Q: The target is mitochondrial Cx9C motif-containing protein 4 from Agaricomycetes: MPSKPACQAEACDLQSCLNKHAYQPEKCDTVLRQLYECCDKFHTETSGSGESSACPQHSVVQRWLRNHPKGGA

The starting nanobody, numbered sequentially along its chain, is: EVQLVESGGGLVQPGGSLRLSCTASGMSSSFLIMGWYRQAPGNQRELAATISGDGSTYYADSVKGRFTISRDKNTVYLQMNSLKPEDTAVYYCHLLALEPRYGLTNYWGQGTQVTVSS

This is the structural model for those sequences.
Amino acid sequence: MPSKPACQAEACDLQSCLNKHAYQPEKCDTVLRQLYECCDKFHTETSGSGESSACPQHSVVQRWLRNHPKGGA
Amino acid sequence: EVQLVESGGGLVQPGGSLRLSCTASGMSSSFLIMGWYRQAPGNQRELAATISGDGSTYYADSVKGRFTISRDKNTVYLQMNSLKPEDTAVYYCHLLALEPRYGLTNYWGQGTQVTVSS
């Protein structure tokens, strides 16, 4: 199988969600969280040296996840 | 650093056609959604059409069947056919991108005027 950029499947899922909710991207927070959980793992496994077009910088990913915990409370 | 440059607006008679284009420059990654919003005087800005990075499209009911959005890399086009006076508005290019330094970010063009008048 040809290799894919890290977290591409999760990015595709985000894309599909955003297509459905073009005006209201906050309705895609669950899918965005899934992408950022993948990105967090990717950055950790590559010790910050890896790059993927599906992933923001590690610090951005970590800040978003801290501010958007599962369950909201 | 991301800039959206619109073109293609103008004055046209009812029933006429115009083609808008918008190019996103300064992007380091693929866009998630690009599209066109429009705003007539005294009204709220409203969505007209979008295209996603995977090619999926969406149209507001008011333009469906008359407008076609398409994409070539970081440039999107809006083909507007069968124009009506009600389509008169400033058309704004919109980009939703996943930025390395900022995460999900919205960008807007400065707008291009479309006027449909006899």

A: Every structure and binding effect here is computed rather than measured.

Q: The first trial changes the binder's CDR2: Ser52 to Asp, Asp54 to Glu and Ser56 to Leu. Both serines graze target Asn19, and Asp54 grazes Gln15. Does this make a better predicted binder?

A: No, it's no different, so the starting design stays. Asp52 and binder Leu104 gain packing on target Gln15 and Leu18 respectively, but Glu54 only brushes Cys12 and Leu56 finds no steady partner.

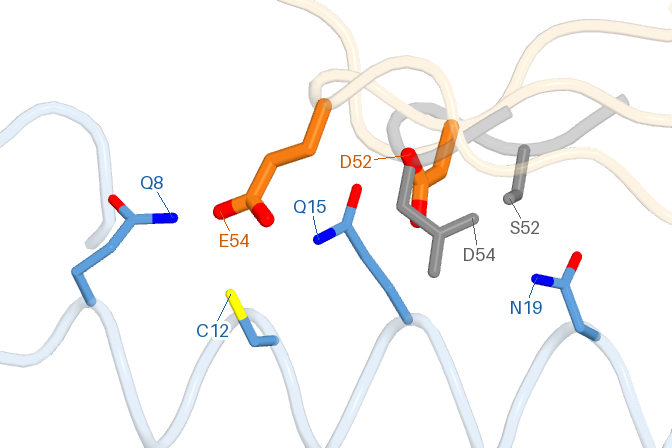
Ser52 to Asp and Asp54 to Glu near target Gln8, Cys12, Gln15 and Asn19, with old side chains gray, new ones orange and target residues blue. Throughout, dashed lines are the polar contacts of just the one model drawn; only those that persist from model to model count as bonds in the text.

Q: Next come Ser56 to Thr and, in CDR3, Arg101 to Tyr. The arginine skims target Gln57 and Val60. How does predicted binding change?

A: It stays as is, and neither is kept. Tyr101 lies against Gln57 to no evident benefit, while Thr56 still only grazes Asn19.

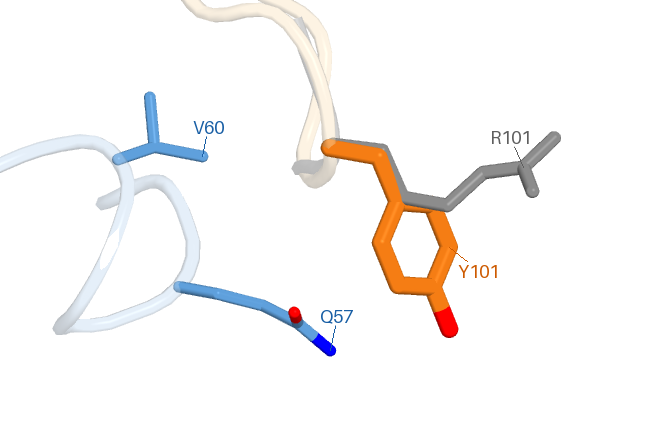
Arg101 to Tyr beside target Gln57 and Val60.

Q: Are Ser56 to Gly and Gly103 to Leu likely to be harmful? Gly103, in CDR3, lightly touches target Tyr36, Pro56 and Val60.

A: Yes, predicted binding weakens, and no reliable pose emerges. Leucine may crowd a spot suited to glycine, or Gly56 may loosen CDR2.

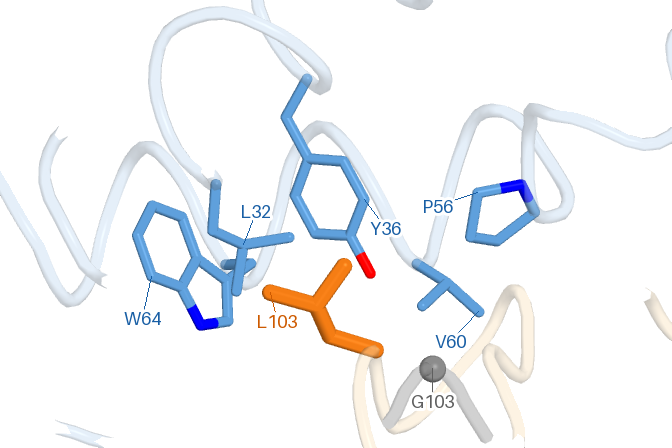
Gly103 to Leu, laid onto the earlier pose, with target Leu32, Tyr36, Pro56, Val60 and Trp64.

Q: Give a predicted verdict on Gly103 to Glu with Leu104 to Ile: tighter, looser or the same? Leu104 rests on target Leu32.

A: Looser, with the binder's placement uncertain. A charge beside largely nonpolar residues could be costly, as could isoleucine's branching next to the backbone.

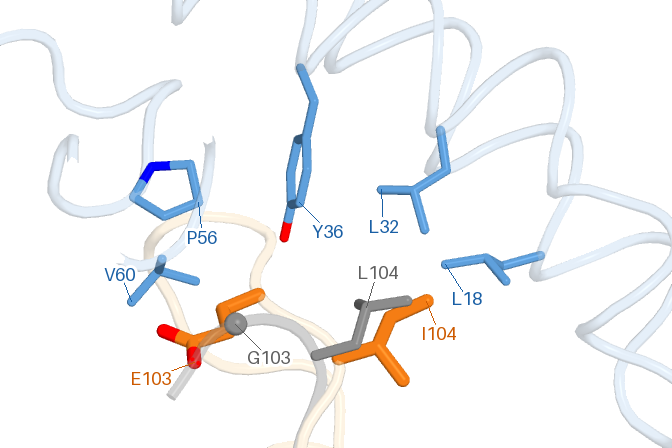
Leu104 to Ile and Gly103 to Glu near target Leu18, Leu32, Tyr36, Pro56 and Val60.

Q: Leu98 in CDR3 sits against target Tyr36, Ala54 and Pro56. Does Leu98 to Phe improve the binder?

A: No, it's predicted to be no different, so leucine stays. The ring trades Tyr36 for Leu35, and the pose shifts, bringing binder Ile33, Tyr58 and Arg101 against target Ala22, Tyr23 and Gln57. The bulk seems accommodated without being rewarded.

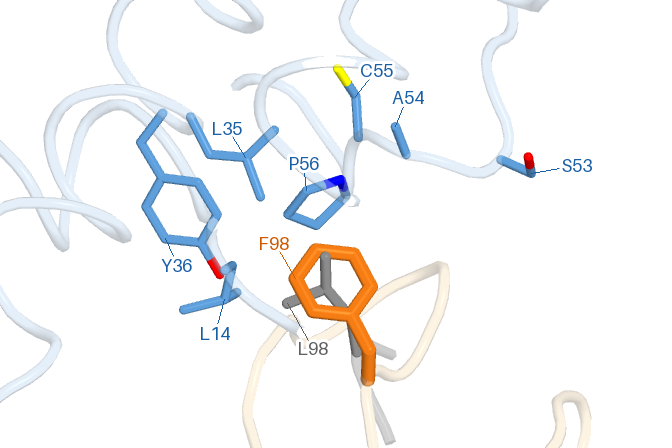
Leu98 to Phe among target Leu14, Leu35, Tyr36, Ser53, Ala54, Cys55 and Pro56.

Q: Explain how Ser29 to Ala with Gly53 to Tyr changes binding. Ser29, in CDR1, has no steady partner, and Gly53 brushes target Gln15.

A: Modelled binding is unchanged, and neither is kept. Ala29 remains unengaged and Tyr53 merely skims Gln8 and Gln15, probably too lightly to matter.

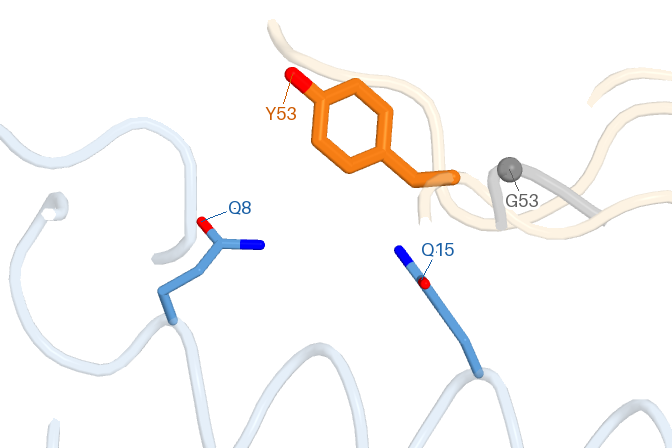
Gly53 to Tyr near target Gln8 and Gln15.

Q: Pro100 in CDR3 makes a backbone-to-backbone hydrogen bond with target Gln57. Is Pro100 to Arg likely to be harmful?

A: No, it's predicted to be beneficial and becomes the best design so far. Arginine keeps that bond, adds packing and another hydrogen bond with Gln57, and forms a salt bridge with target Glu51. Its long, polar side chain plausibly reaches partners that proline cannot.

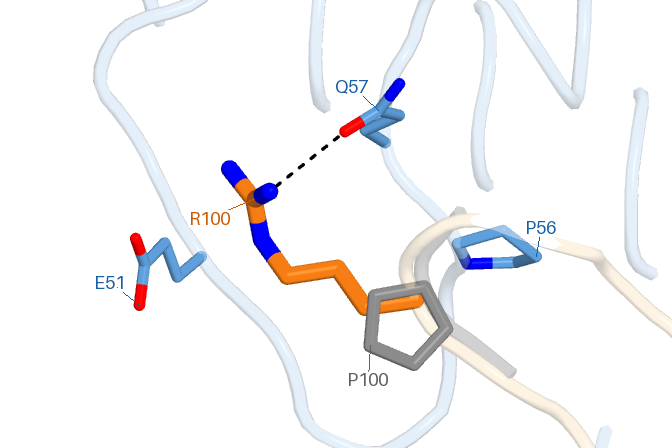
Pro100 to Arg with target Glu51, Pro56 and Gln57.

Q: What is the verdict on Ser56 to Gly with Arg101 to Gly? The old residues lightly touch target Asn19, and Gln57 and Val60, respectively.

A: Looser, by prediction, with no dependable pose. Such light contacts hardly explain it; the glycines may make the loops too flexible.

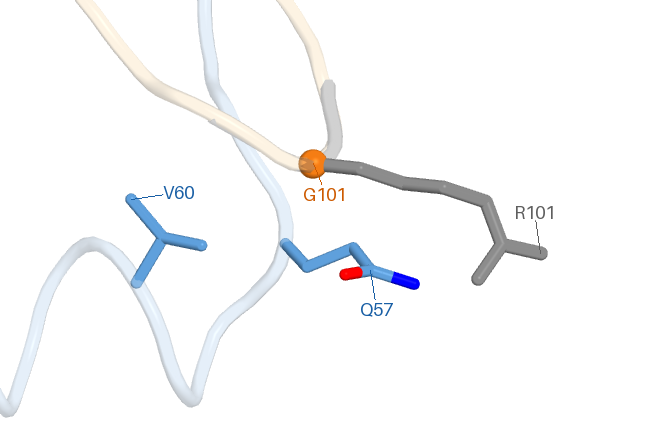
Arg101 to Gly beside target Gln57 and Val60.

Q: Does Ser56 to Thr alone, at the edge of target Asn19, make a better binder?

A: No, the prediction is about the same, so serine stays. Threonine's extra methyl leaves that contact faint, and binder Arg100 loses its packing on target Gln57.

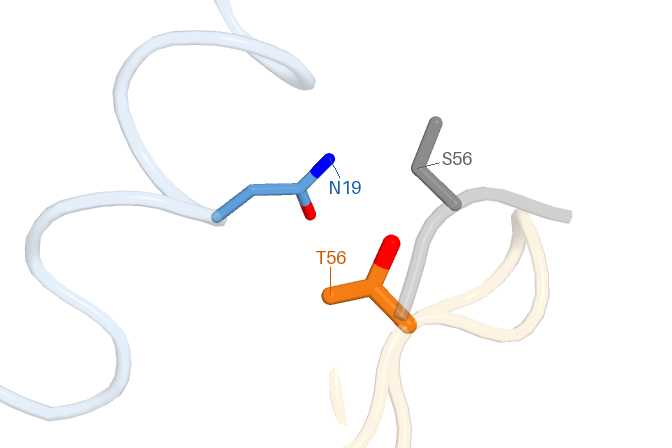
Ser56 to Thr beside target Asn19.

Q: How do Leu32 to Ile, Arg101 to Lys and Leu104 to Val change binding? Binder Leu32, in CDR1, leans on target Gln15. Arg101 skims Gln57 and Val60, while Leu104 now just brushes target Leu18, Leu32 and Tyr36.

A: They erode predicted binding and leave the pose uncertain. Each is chemically conservative, so shape may matter, though no single culprit is isolated.

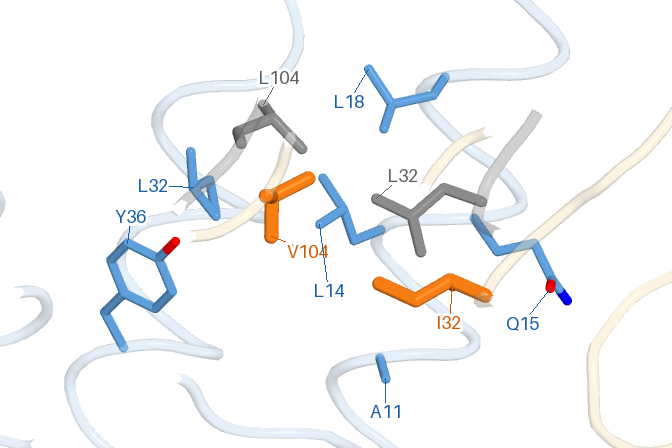
Leu104 to Val and Leu32 to Ile near target Ala11, Leu14, Gln15, Leu18, Leu32 and Tyr36.

Q: Are Thr57 to Ser and Gly103 to Arg likely to hurt? Thr57 grazes target Asn19, and Gly103 lies by Tyr36, Pro56 and Val60.

A: Yes, predicted binding falls sharply, without a trustworthy pose. Leucine, glutamate and arginine at 103 all accompany losses, suggesting little room there, although each comes with another mutation.

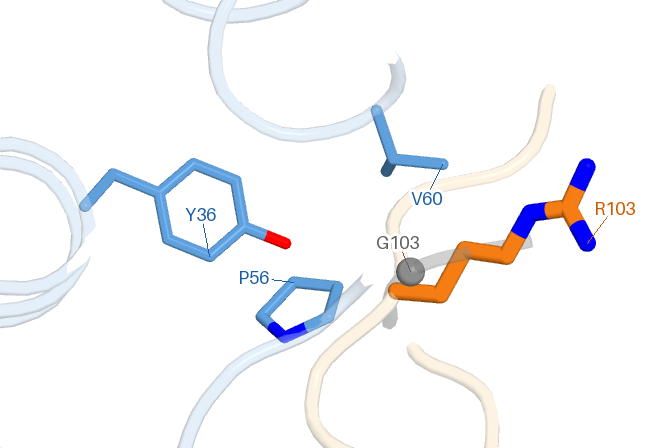
Gly103 to Arg near target Tyr36, Pro56 and Val60.

Q: Tighter, looser or the same for Leu32 to Val, Thr50 to Leu and Leu104 to Thr? Binder Leu32 meets target Gln15, Thr50 hydrogen-bonds to Asn19, and Leu104 skims the nonpolar patch around Leu18.

A: Much looser in the prediction, with no settled placement. Leucine cannot make Thr50's side-chain hydrogen bond, and Thr104 is shorter and more polar than leucine; both could contribute.

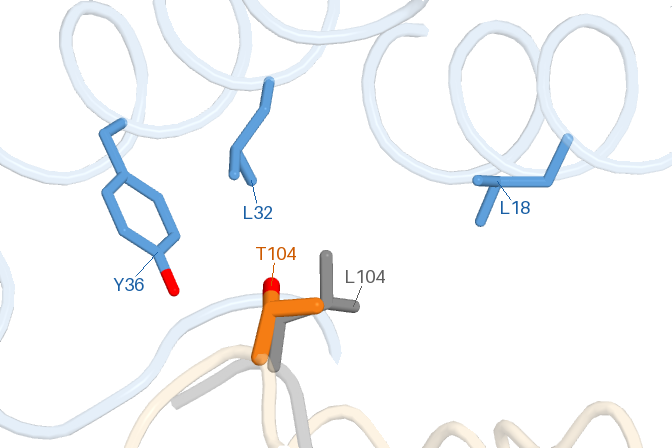
Leu104 to Thr near target Leu18, Leu32 and Tyr36.

Q: Do Arg101 to Ser and Leu104 to Val make a better binder? The old residues lightly touch target Gln57 and Val60, and Leu18, Leu32 and Tyr36, respectively.

A: No, a far worse one is predicted, again without a reliable pose. Every replacement at 104 branches beside the backbone, which may distort CDR3, but shortening Arg101 could also matter.

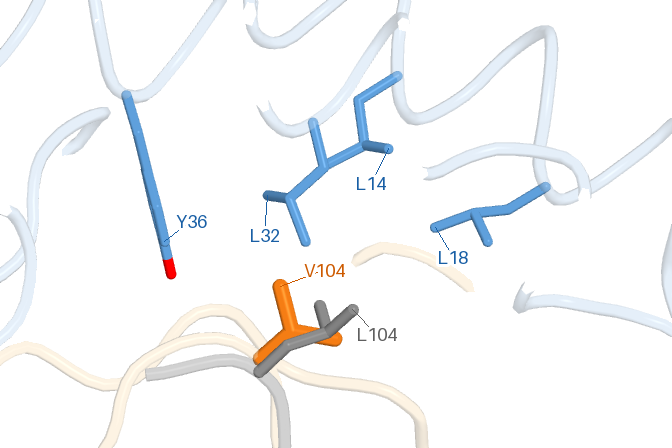
Leu104 to Val near target Leu14, Leu18, Leu32 and Tyr36.

Q: Explain the effect of Glu99 to Asp with Tyr102 to Phe. These CDR3 residues brush target Pro56 and Val60, respectively.

A: They leave predicted binding as is and are not kept. The same faint contacts persist, so glutamate's extra length and tyrosine's hydroxyl appear dispensable.

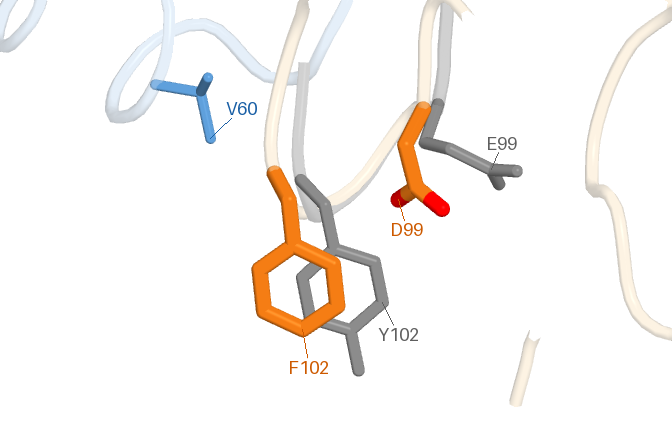
Glu99 to Asp and Tyr102 to Phe with target Val60.

Q: Are Gly53 to Asp and Tyr58 to Phe likely to be harmful? In CDR2, Gly53 grazes target Gln15 and Tyr58 grazes Asn19.

A: Yes, likely harmful, by prediction. Both contacts stay faint and binder Leu98 gains packing on target Ala54, so the contacts don't explain the loss.

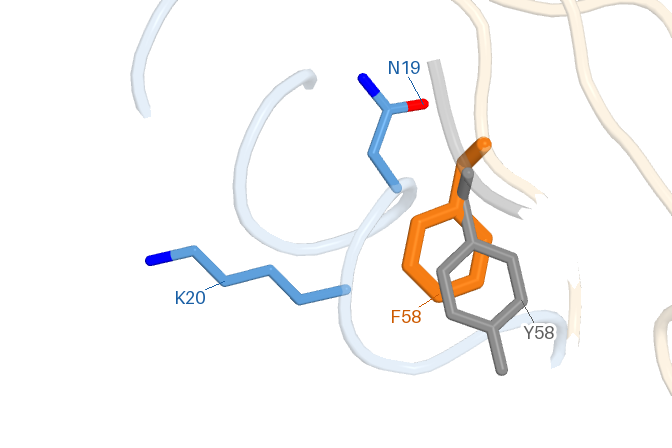
Tyr58 to Phe near target Asn19 and Lys20.

Q: Give a verdict on Leu32 to Asn, Gly53 to Ser and Tyr58 to Asn. Binder Leu32 rests on target Gln15, while the others barely reach Gln15 and Asn19.

A: Tighter, as modelled, and this is now the best design so far. Asn32's backbone and Ser53 hydrogen-bond to Gln15, and Asn58 bonds to Asn19's backbone. Binder Phe31 settles against target Ala11, Ser53 and Ala54, though Arg100 loses packing on Gln57. Small polar residues seem to suit this amide-bearing helix, but the credit is shared.

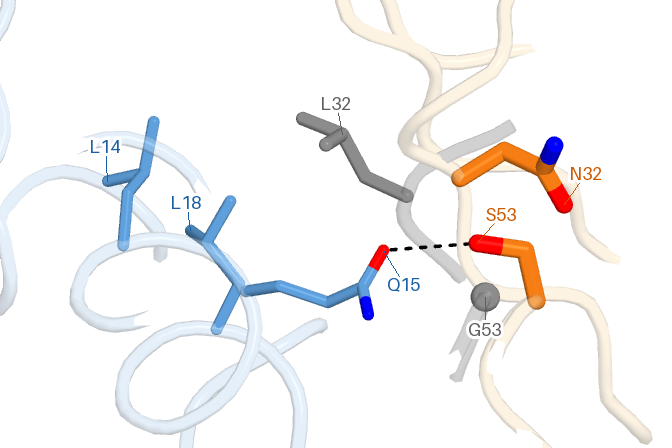
Leu32 to Asn and Gly53 to Ser with target Leu14, Gln15 and Leu18.

Q: Do Phe31 to Val and Ile33 to Val improve the binder? Phe31 has those new contacts, and Ile33 lies against target Gln15, Leu18 and Asn19.

A: Yes, they are predicted to, and both are carried forward. Val31 meets Leu14 and Gln15, and Val33 meets Leu18 and Ala22. Binder Ser52 and Ser56 take over hydrogen bonding to Asn19 from Thr50, while Ser52 loses packing on Gln15. Smaller side chains may let CDR1 fit the helix better.

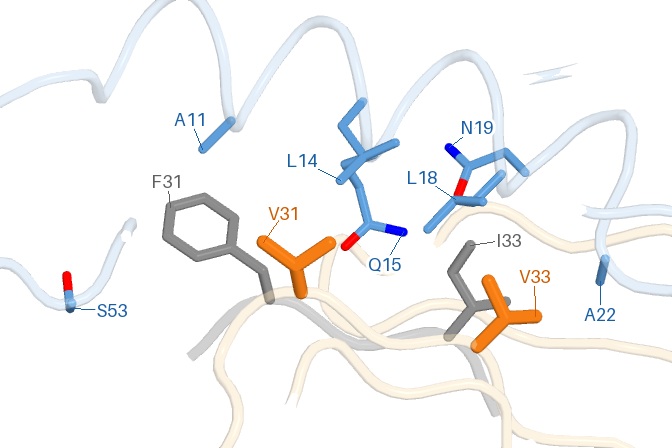
Phe31 to Val and Ile33 to Val among target Ala11, Leu14, Gln15, Leu18, Asn19, Ala22 and Ser53.

Q: How do Ser52 to Gly and Asn106 to Ser change binding? Ser52 hydrogen-bonds to target Asn19, and Asn106, in CDR3, brushes Ala22.

A: They boost predicted binding, giving a new best design so far. Gly52 only skims Gln15 and Asn19, Ser106 has no steady partner, and Ser56 loses its hydrogen bond. However, binder Asp54 and His94 now pack against target Gln15 and Ala22, so the gain may come from making room for neighbors.

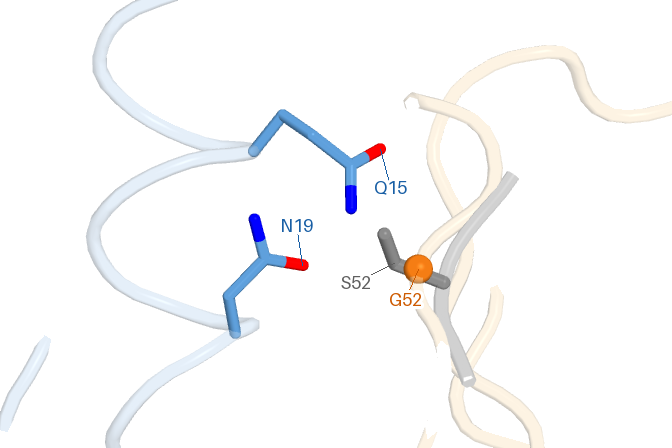
Ser52 to Gly near target Gln15 and Asn19.

Q: Are Ser56 to Tyr and Arg100 to Asn likely to be harmful? Ser56 grazes target Asn19. Arg100 lies against Glu51 and Gln57, with its salt bridge and backbone bond.

A: No, they're predicted to be neutral, and neither is kept. Tyr56 rests on Asn19. Asn100 loses the salt bridge but keeps the backbone bond and adds another to Gln57's backbone, so the new contacts may compensate.

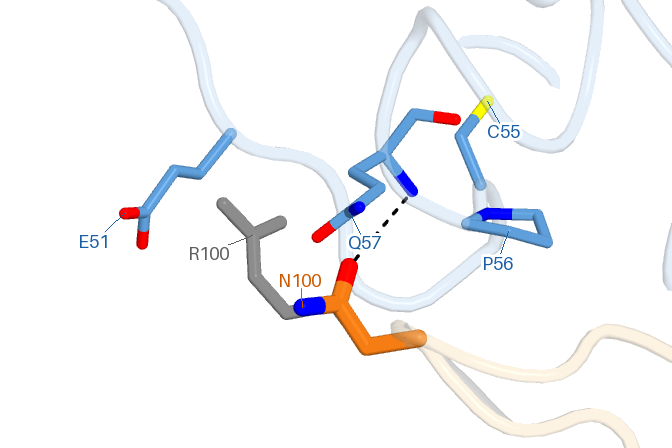
Arg100 to Asn with target Glu51, Cys55, Pro56 and Gln57.

Q: Which design is best overall?

A: The one carrying Val31, Asn32, Val33, Gly52, Ser53, Asn58, Arg100 and Ser106. It is predicted to bind far better than the start, with a confidently modelled interface: EVQLVESGGGLVQPGGSLRLSCTASGMSSSVNVMGWYRQAPGNQRELAATIGSDGSTNYADSVKGRFTISRDKNTVYLQMNSLKPEDTAVYYCHLLALERRYGLTSYWGQGTQVTVSS

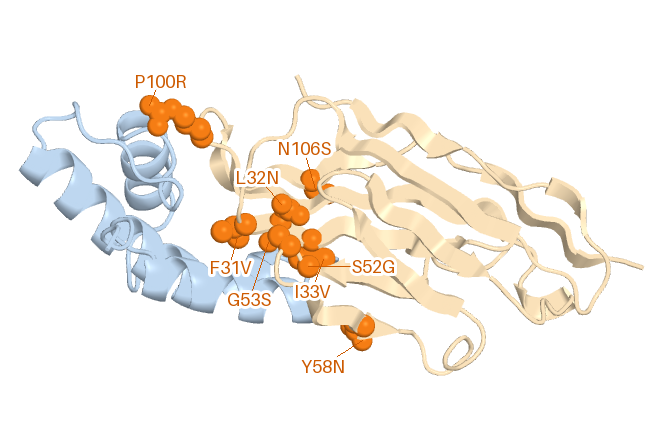
The final complex, with the target pale blue, the binder pale orange and side chains that differ from the start as orange spheres.

Q: What does this target want from a binder?

A: The predictions favor compact nonpolar side chains at binder positions 31 and 33, against target Leu14, Gln15, Leu18 and Ala22. Small polar residues go alongside: Asn32, Ser53 and Asp54 hydrogen-bond with target Gln15 or Asn19, and Gly52 leaves room.

In CDR3, Leu96, Leu98 and Leu104 cover target Leu18, Ala22, Pro25, Tyr36 and Pro56, with His94 also on Ala22. Framework Tyr37 and Trp108 meet target Tyr23. Position 100 favors a polar side chain that preserves the backbone bond to Gln57; arginine beats proline, though its salt bridge may be replaceable.

Added aromatic bulk brings no predicted gain. The predictions discourage replacing Gly103 or Leu104, shortening Arg101 and putting glycine at 56, although those warnings all come from combined mutations.